An arginine-rich surface poses a chemical problem: each arginine offers both a positive charge and a long stem to pack against, and a binder has to accommodate them alongside any nonpolar patches nearby. The target here, the copper chaperone PCu(A)C from an unclassified Leucobacter, presented such a surface across several strands and loops. The structures and binding effects described below were all computed, and none was measured.

Target sequence: MLHLEHGWVRAGRDDVTGFFGTLHNSSGLEITVRGGRSPAANAVELHDIIQQHDGRKQMTQLANGITIPAQGSITLAPGGLHGMLIGLDHRLNDGERVQIALETNTAHVELTLTARRRPPTTSL

Starting 65-residue minibinder: MKNFKLKMSPEAIRGSKDPEYLEAAFDEVLELRGEVLAADDPDFDDLLDELFDLSFFIWENYFKQ

Co-folded model of the target and the binder:
């Protein structure tokens, strides 16, 4: 079972935005998340920021997805692995609820995120 | 002391077809995006918006293939 803790999507954009949080896998099996879909966007993709061996950063789509170990977690964060909503059907307002269905190797996982300009003030 | 500023011109980035320039631009944009987001400072909301727009532009037009 996947849950997203402290999930949020960046408000204020009208075509492309990112979503973030910590995915917890409370099951006894590893889960691979390959992407998703959302009624608010044309596409949901997973991206990572990688460092090339010349030291420069690059962003790449993780077409094969991410794998979360049994009883493990993975963080979608601004400086690394994160989600993308592409082709938004409208500008997301602060406080707006956004539905994302993550597609995994086991089942679709439904998430509801709140659009915010900044990370939510949560666990300190 | 934090004073986030994009050194490369957004107009120049959007107009470039030079792979080396775009790789350098991607590096600056992604580094700054991460730093500005982590700082969580409303003074830089407009800059953060631009950084998201530029990172997607570079990805879609140069790296997505």
């Amino acid at each position: 079972m996947l849950h997203l803790e402290h999930g949020w999507v960046r408000a204020g954009r009208d075509d492309v935005t990112g979503f973030f949080g910590t995915l917890h896998n409370s099951s006894g099996l590893e889960i691979t998340v390959r992407g998703g879909r959302s009624p608010a966007a044309n596409a949901v993709e997973l991206h990572d920021i990688i460092q090339q061996h010349d030291g420069r950063k690059q962003m790449t789509q993780l077409a094969n997805g991410i794998t979360i170990p049994a009883q493990g977690s993975i963080t979608l964060a601004p400086g690394g692995l994160h989600g993308m909503l592409i082709g938004l059907d409208h500008r997301l307002n602060d406080g707006e609820r956004v539905q994302i269905a993550l597609e995994t190797n086991t089942a679709h996982v439904e998430l509801t995120l709140t659009a915010r300009r900044r990370p939510p003030t949560t666990s300190l | 002391m934090k004073n986030f500023k994009l050194k490369m011109s957004p107009e120049a980035i959007r107009g470039s077809k030079d792979p080396e320039y775009l790789e350098a631009a991607f590096d600056e944009v992604l580094e700054l995006r991460g730093e500005v987001l982590a700082a969580d400072d409303p003074d830089f909301d407009d800059l953060l918006d631009e950084l998201f727009d530029l990172s997607f532009f570079i990805w879609e037009n140069y790296f997505k293939q």

The binder met the target with its second and third helices and the loop between them. Each variant was built on the best design so far and compared with it.

Once L37K was introduced, the predicted interaction weakened sharply. L37, on helix 2, had rested against target W8 and P78, and the variant could not be placed reliably. Lysine probably brought a charge to a spot that suited hydrocarbon.

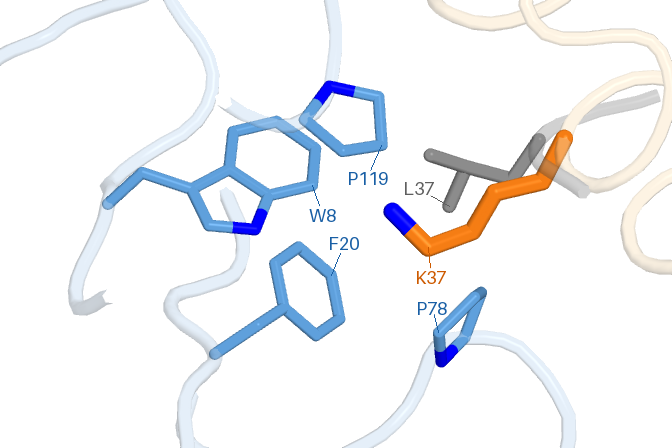
L37K overlaid on the earlier pose near target W8, F20, P78 and P119, with the old side chain gray, the new one orange and target residues blue. These views use one predicted model apiece and draw its polar contacts as dashes; the discussion ignores those that don't recur across predictions.

D40P was likely detrimental to binding. The loop aspartate had formed a salt bridge with target R118 and lain against P119. Proline cannot pair with arginine and also restricts the backbone, either of which might explain the loss.

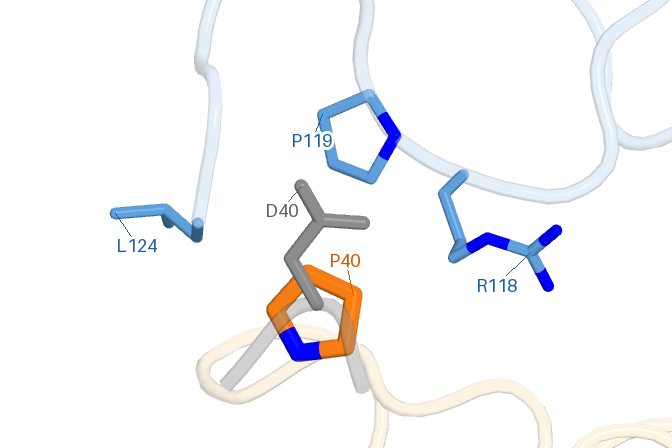
D40P beside target R118, P119 and L124.

Next to the best design so far, still the starting one, the E31R variant was predicted to bind worse. E31, on helix 2, had paired with target K57. Arginine presumably turned that attraction into repulsion, although the new arrangement was uncertain.

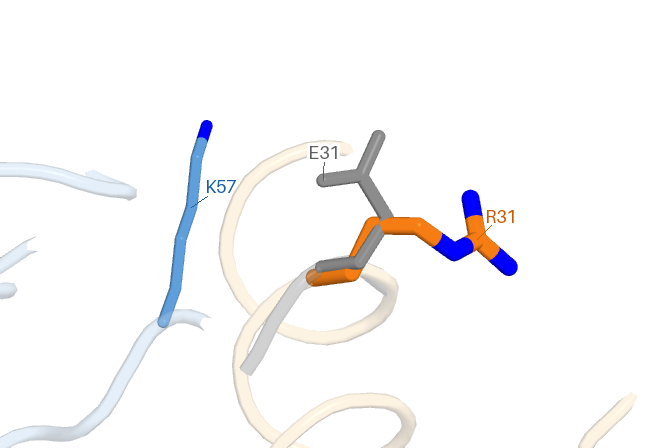
E31R beside target K57.

Adding L30V and D45R was expected to make binding weaker. L30, on helix 2, had packed against target I49 and K57 through M59, while D45, on helix 3, had bridged target R117 and R118. An arginine facing two others was the plausible problem, but the two replacements were not separated.

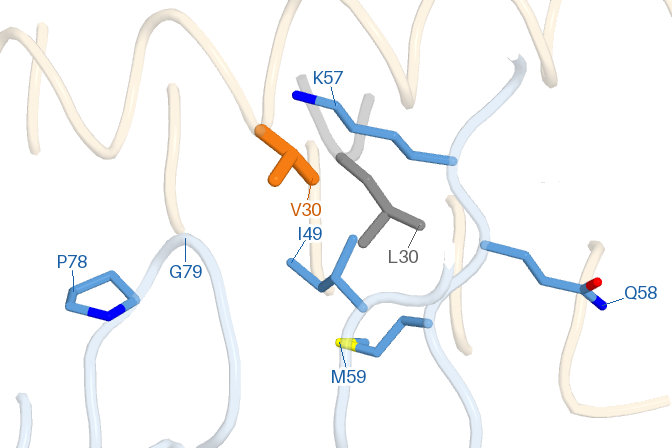
L30V near target I49, K57, Q58 and M59.

Versus the starting design, the variant with E20M, D45G and D49E was probably a much weaker binder. All three original acids had formed salt bridges: E20 with target R56, D45 with target R117 and R118, and D49 with target R10 and R117. Two charges vanished and the third moved outward, while glycine may also have loosened helix 3.

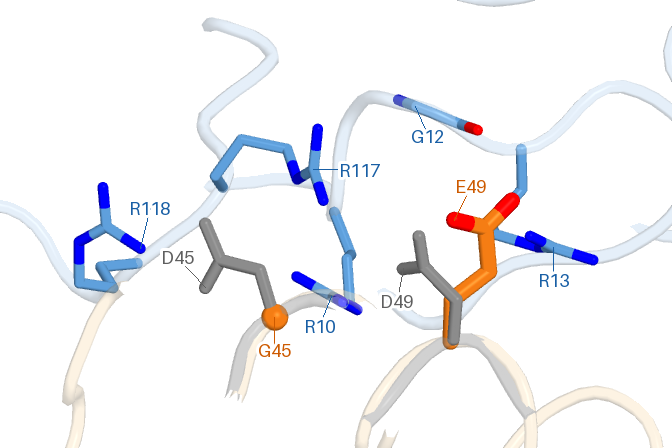
D49E and D45G overlaid on the earlier pose near target R10, R13, R117 and R118.

With D45N and E60K introduced, the modelled interaction strengthened. N45 gave up the aspartate's salt bridges but still leaned on target R117. On helix 3, E60 had had no steady partner, whereas K60 paired with target D14 and D15 and packed against V16. Reaching this acidic loop apparently outweighed the losses, which included binder L37's contact with target W8. Both replacements were carried forward.

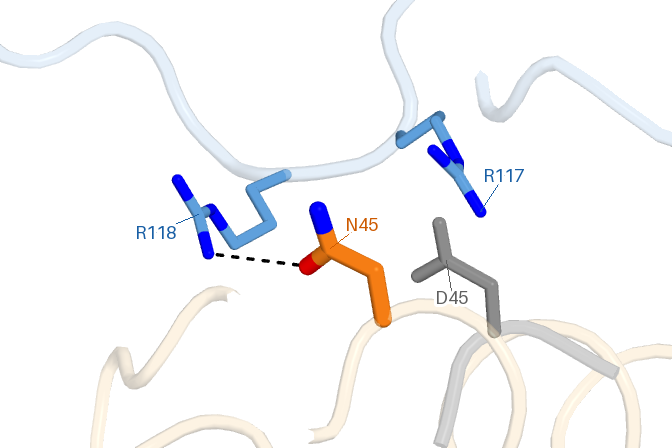
D45N beside target R117 and R118.

E20A, L30Y and F56Y together were likely very detrimental to binding. Alanine could not keep E20's salt bridge to target R56. Tyrosine may have been too bulky where L30 met target I49 and K57, or too polar where F56, on helix 3, met target V16, T17 and M84. No dependable model emerged to distinguish these possibilities.

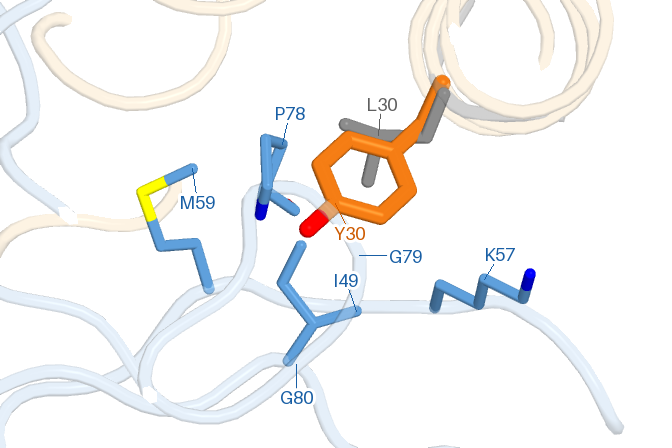
L30Y overlaid on the earlier pose near target I49, K57, M59 and P78.

Next to the best design so far, the variant with R33K, P42E and L48N was predicted to bind far worse. R33, on helix 2, had hydrogen-bonded to the backbone of target P78. L48, on helix 3, had packed against target R118, which the binder's loop residue P42 only grazed. Lysine's shorter reach and the loss of leucine's nonpolar surface could both have contributed.

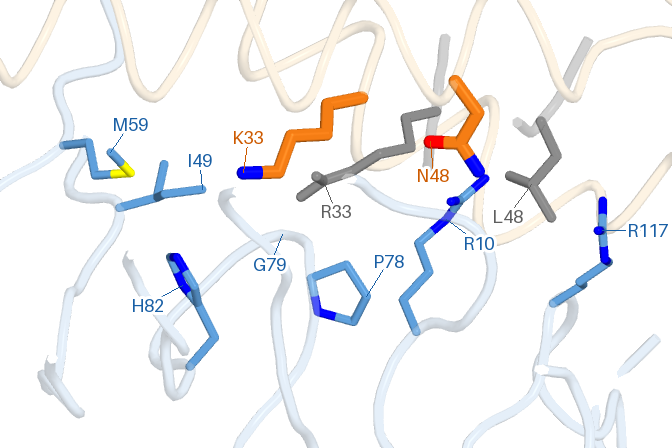
R33K and L48N near target R10, P78, H82 and R117.

Adding L48E and D49N was expected to make binding much weaker. The pair effectively moved a negative charge back one position, removing both the leucine against target R118 and the aspartate bridging target R10 and R117. The result suggested that an acid merely close to these arginines was no substitute for well-placed side chains.

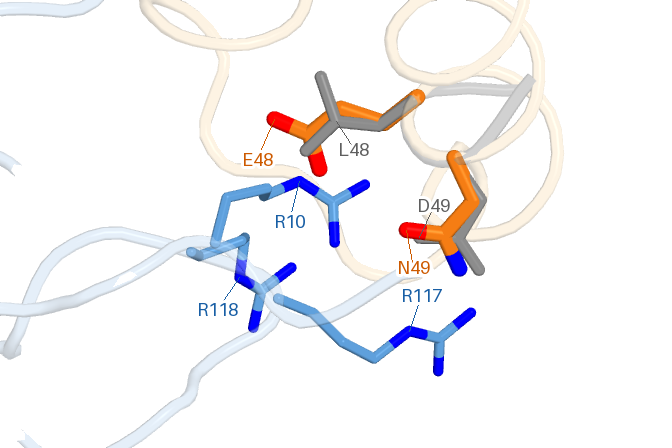
D49N and L48E overlaid on the earlier pose near target R10, R117 and R118.

Versus the best design so far, the K60E variant was probably the weaker binder by a wide margin. Restoring glutamate took away the partner of target D14 and D15 and set a like charge near them. Because N45 remained, this reversal pointed to the lysine as the main source of the earlier gain.

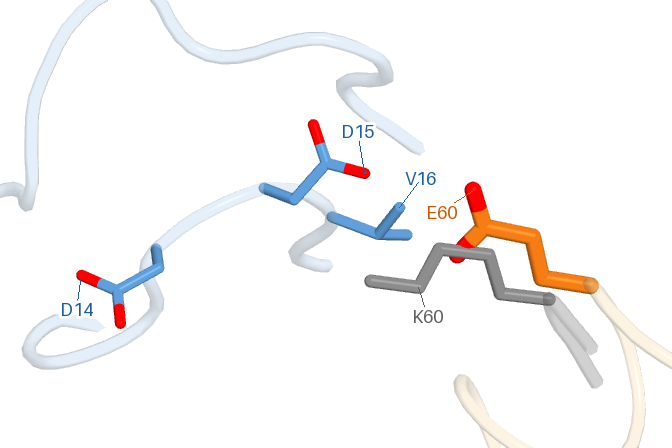
K60E beside target D14, D15 and V16.

Once D53A, F56R and K60Y were introduced, the computed interaction weakened greatly. D53, on helix 3, had only brushed the target loop around R13. The likelier costs were putting a charge in F56's place against target V16 and M84, and losing K60's salt bridges again.

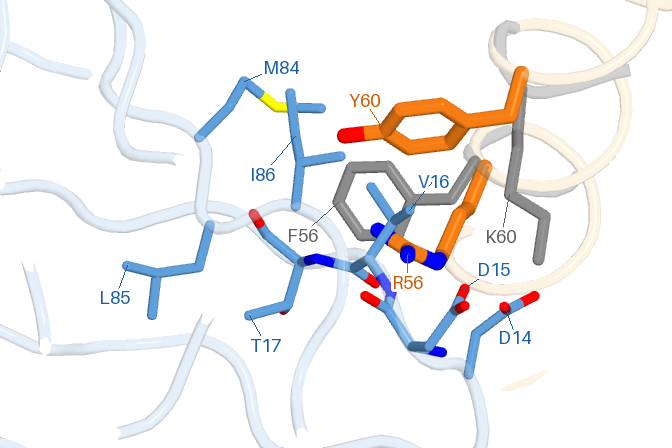
F56R and K60Y overlaid on the earlier pose near target D14, D15, V16 and M84.

E23S was likely highly beneficial for binding. E23, on helix 2, had formed a salt bridge with target R56, which the serine hardly reached. Instead, binder D27 paired with that arginine, and binder F26 gained contact with target K57. The smaller side chain may have let the helix settle better, though the contacts did not fully explain so large a gain. S23 was kept.

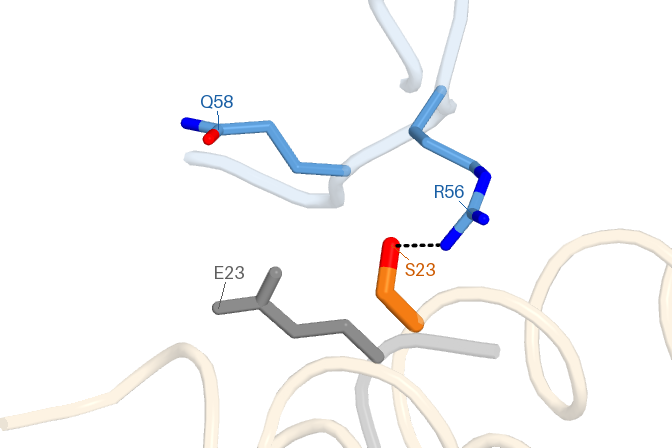
E23S beside target R56 and Q58.

Next to this new best design, the variant with R33W and D40I was predicted to bind far worse. R33 had by then sat only loosely against target I49, P78 and G79, but a rigid indole may not have fitted there. Isoleucine, like proline before it, could not preserve D40's salt bridge to target R118.

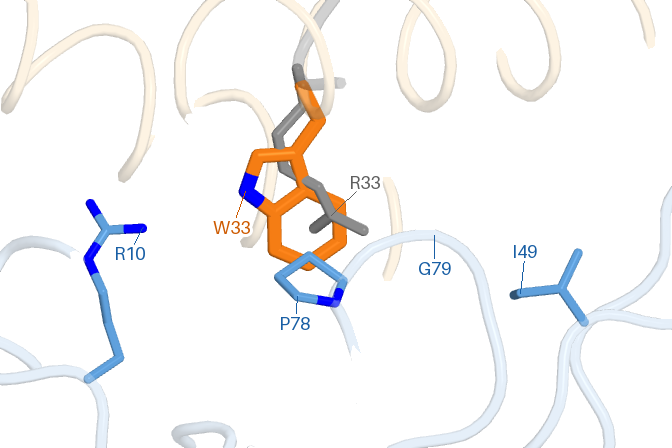
R33W near target R10, I49, P78 and G79.

Adding F26A and F52T was expected to make binding much weaker. F26, on helix 2, had covered target K57, Q58 and M59, and F52, on helix 3, had lain against target R10 and P78. Aromatic rings pack well against the stems of long charged residues, and these small substitutes probably left gaps.

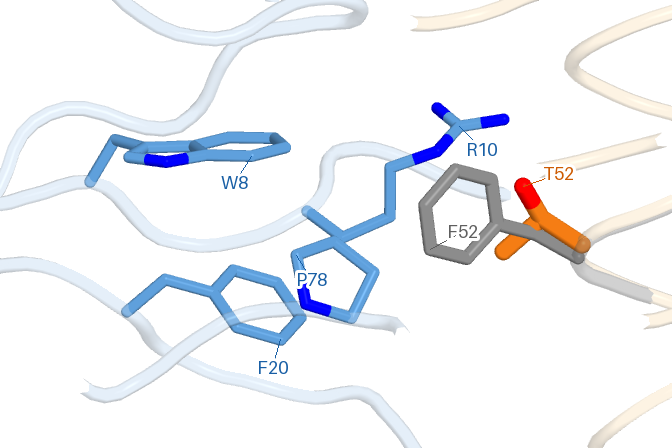
F52T overlaid on the earlier pose near target W8, R10, F20 and P78.

Versus the best design so far, the variant with D27T, L30V and W59Y was probably the stronger binder. T27 lost the salt bridge to target R56 but kept the packing there and a hydrogen bond to the target's K57 backbone. V30 still met target I49 and K57. Y59, on helix 3, retained the tryptophan's contacts with target V16, H47, M59 and M84, losing I86.

Binder F26, E31 and F63 gained contacts with target I49, K57 and M59, respectively, so trimming bulk may have allowed a closer fit. All three replacements were carried forward, with none individually credited. Valine's success in this company also cast more suspicion on D45R in the earlier pairing.

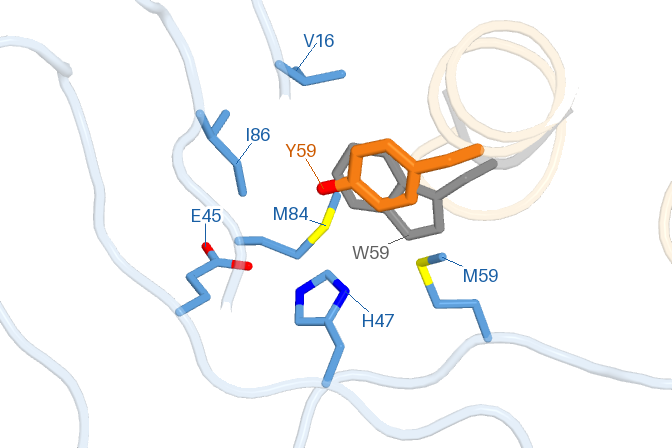
W59Y near target V16, H47, M59, M84 and I86.

With E31Y introduced, the predicted interaction persisted essentially unaltered. E31 had been packing against target K57 without a salt bridge. The tyrosine found no lasting partner, while binder N45 picked up contact with target R118. Position 31 thus seemed to tolerate losing its acid, though not gaining a positive charge. E31 stayed.

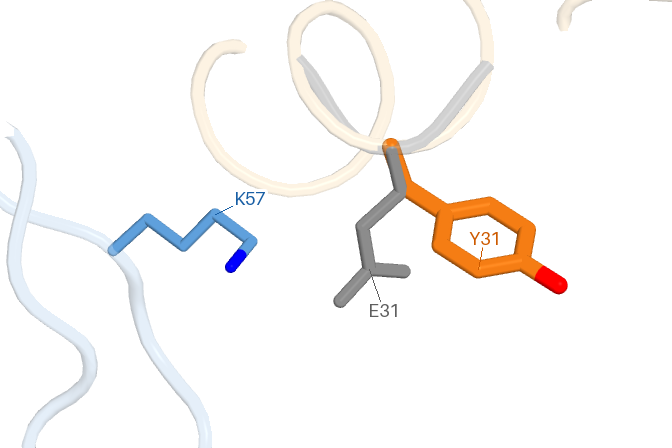
E31Y beside target K57.

The best design overall carried E23S, D27T, L30V, D45N, W59Y and E60K. It was predicted to bind far better than the starting design, with a confidently modelled interface.

Final sequence: MKNFKLKMSPEAIRGSKDPEYLSAAFTEVVELRGEVLAADDPDFNDLLDELFDLSFFIYKNYFKQ

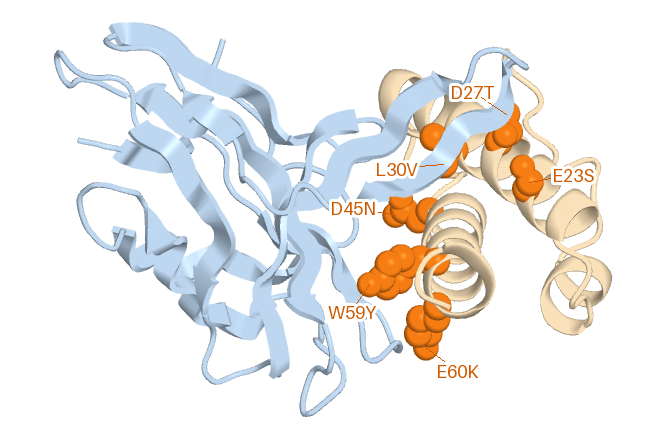
The final complex, with the target pale blue, the binder pale orange and side chains that differ from the start shown as orange spheres.

For this target, the predictions favored charges matched to particular partners: lysine at binder position 60 for target D14 and D15, and aspartates at 40 and 49 for target R118, R10 and R117. They did not favor an acid beside every arginine. Small, neutral polar residues served at 23 and 27, near target R56, and asparagine was accommodated at 45.

Between the charges, the favored design packed binder F26, F52, F56 and Y59 against the target's strands, supported by compact V30, leucines at 37 and 48, and R33 against target P78. The clearest things to avoid were an acid at 60, lysine at 37, arginine at 31 and proline at 40. Shrinking F26 and F52, putting a bulky ring at 30 or 33, and placing arginine at 45 or 56 also looked unfavorable, although that evidence came only from combined replacements.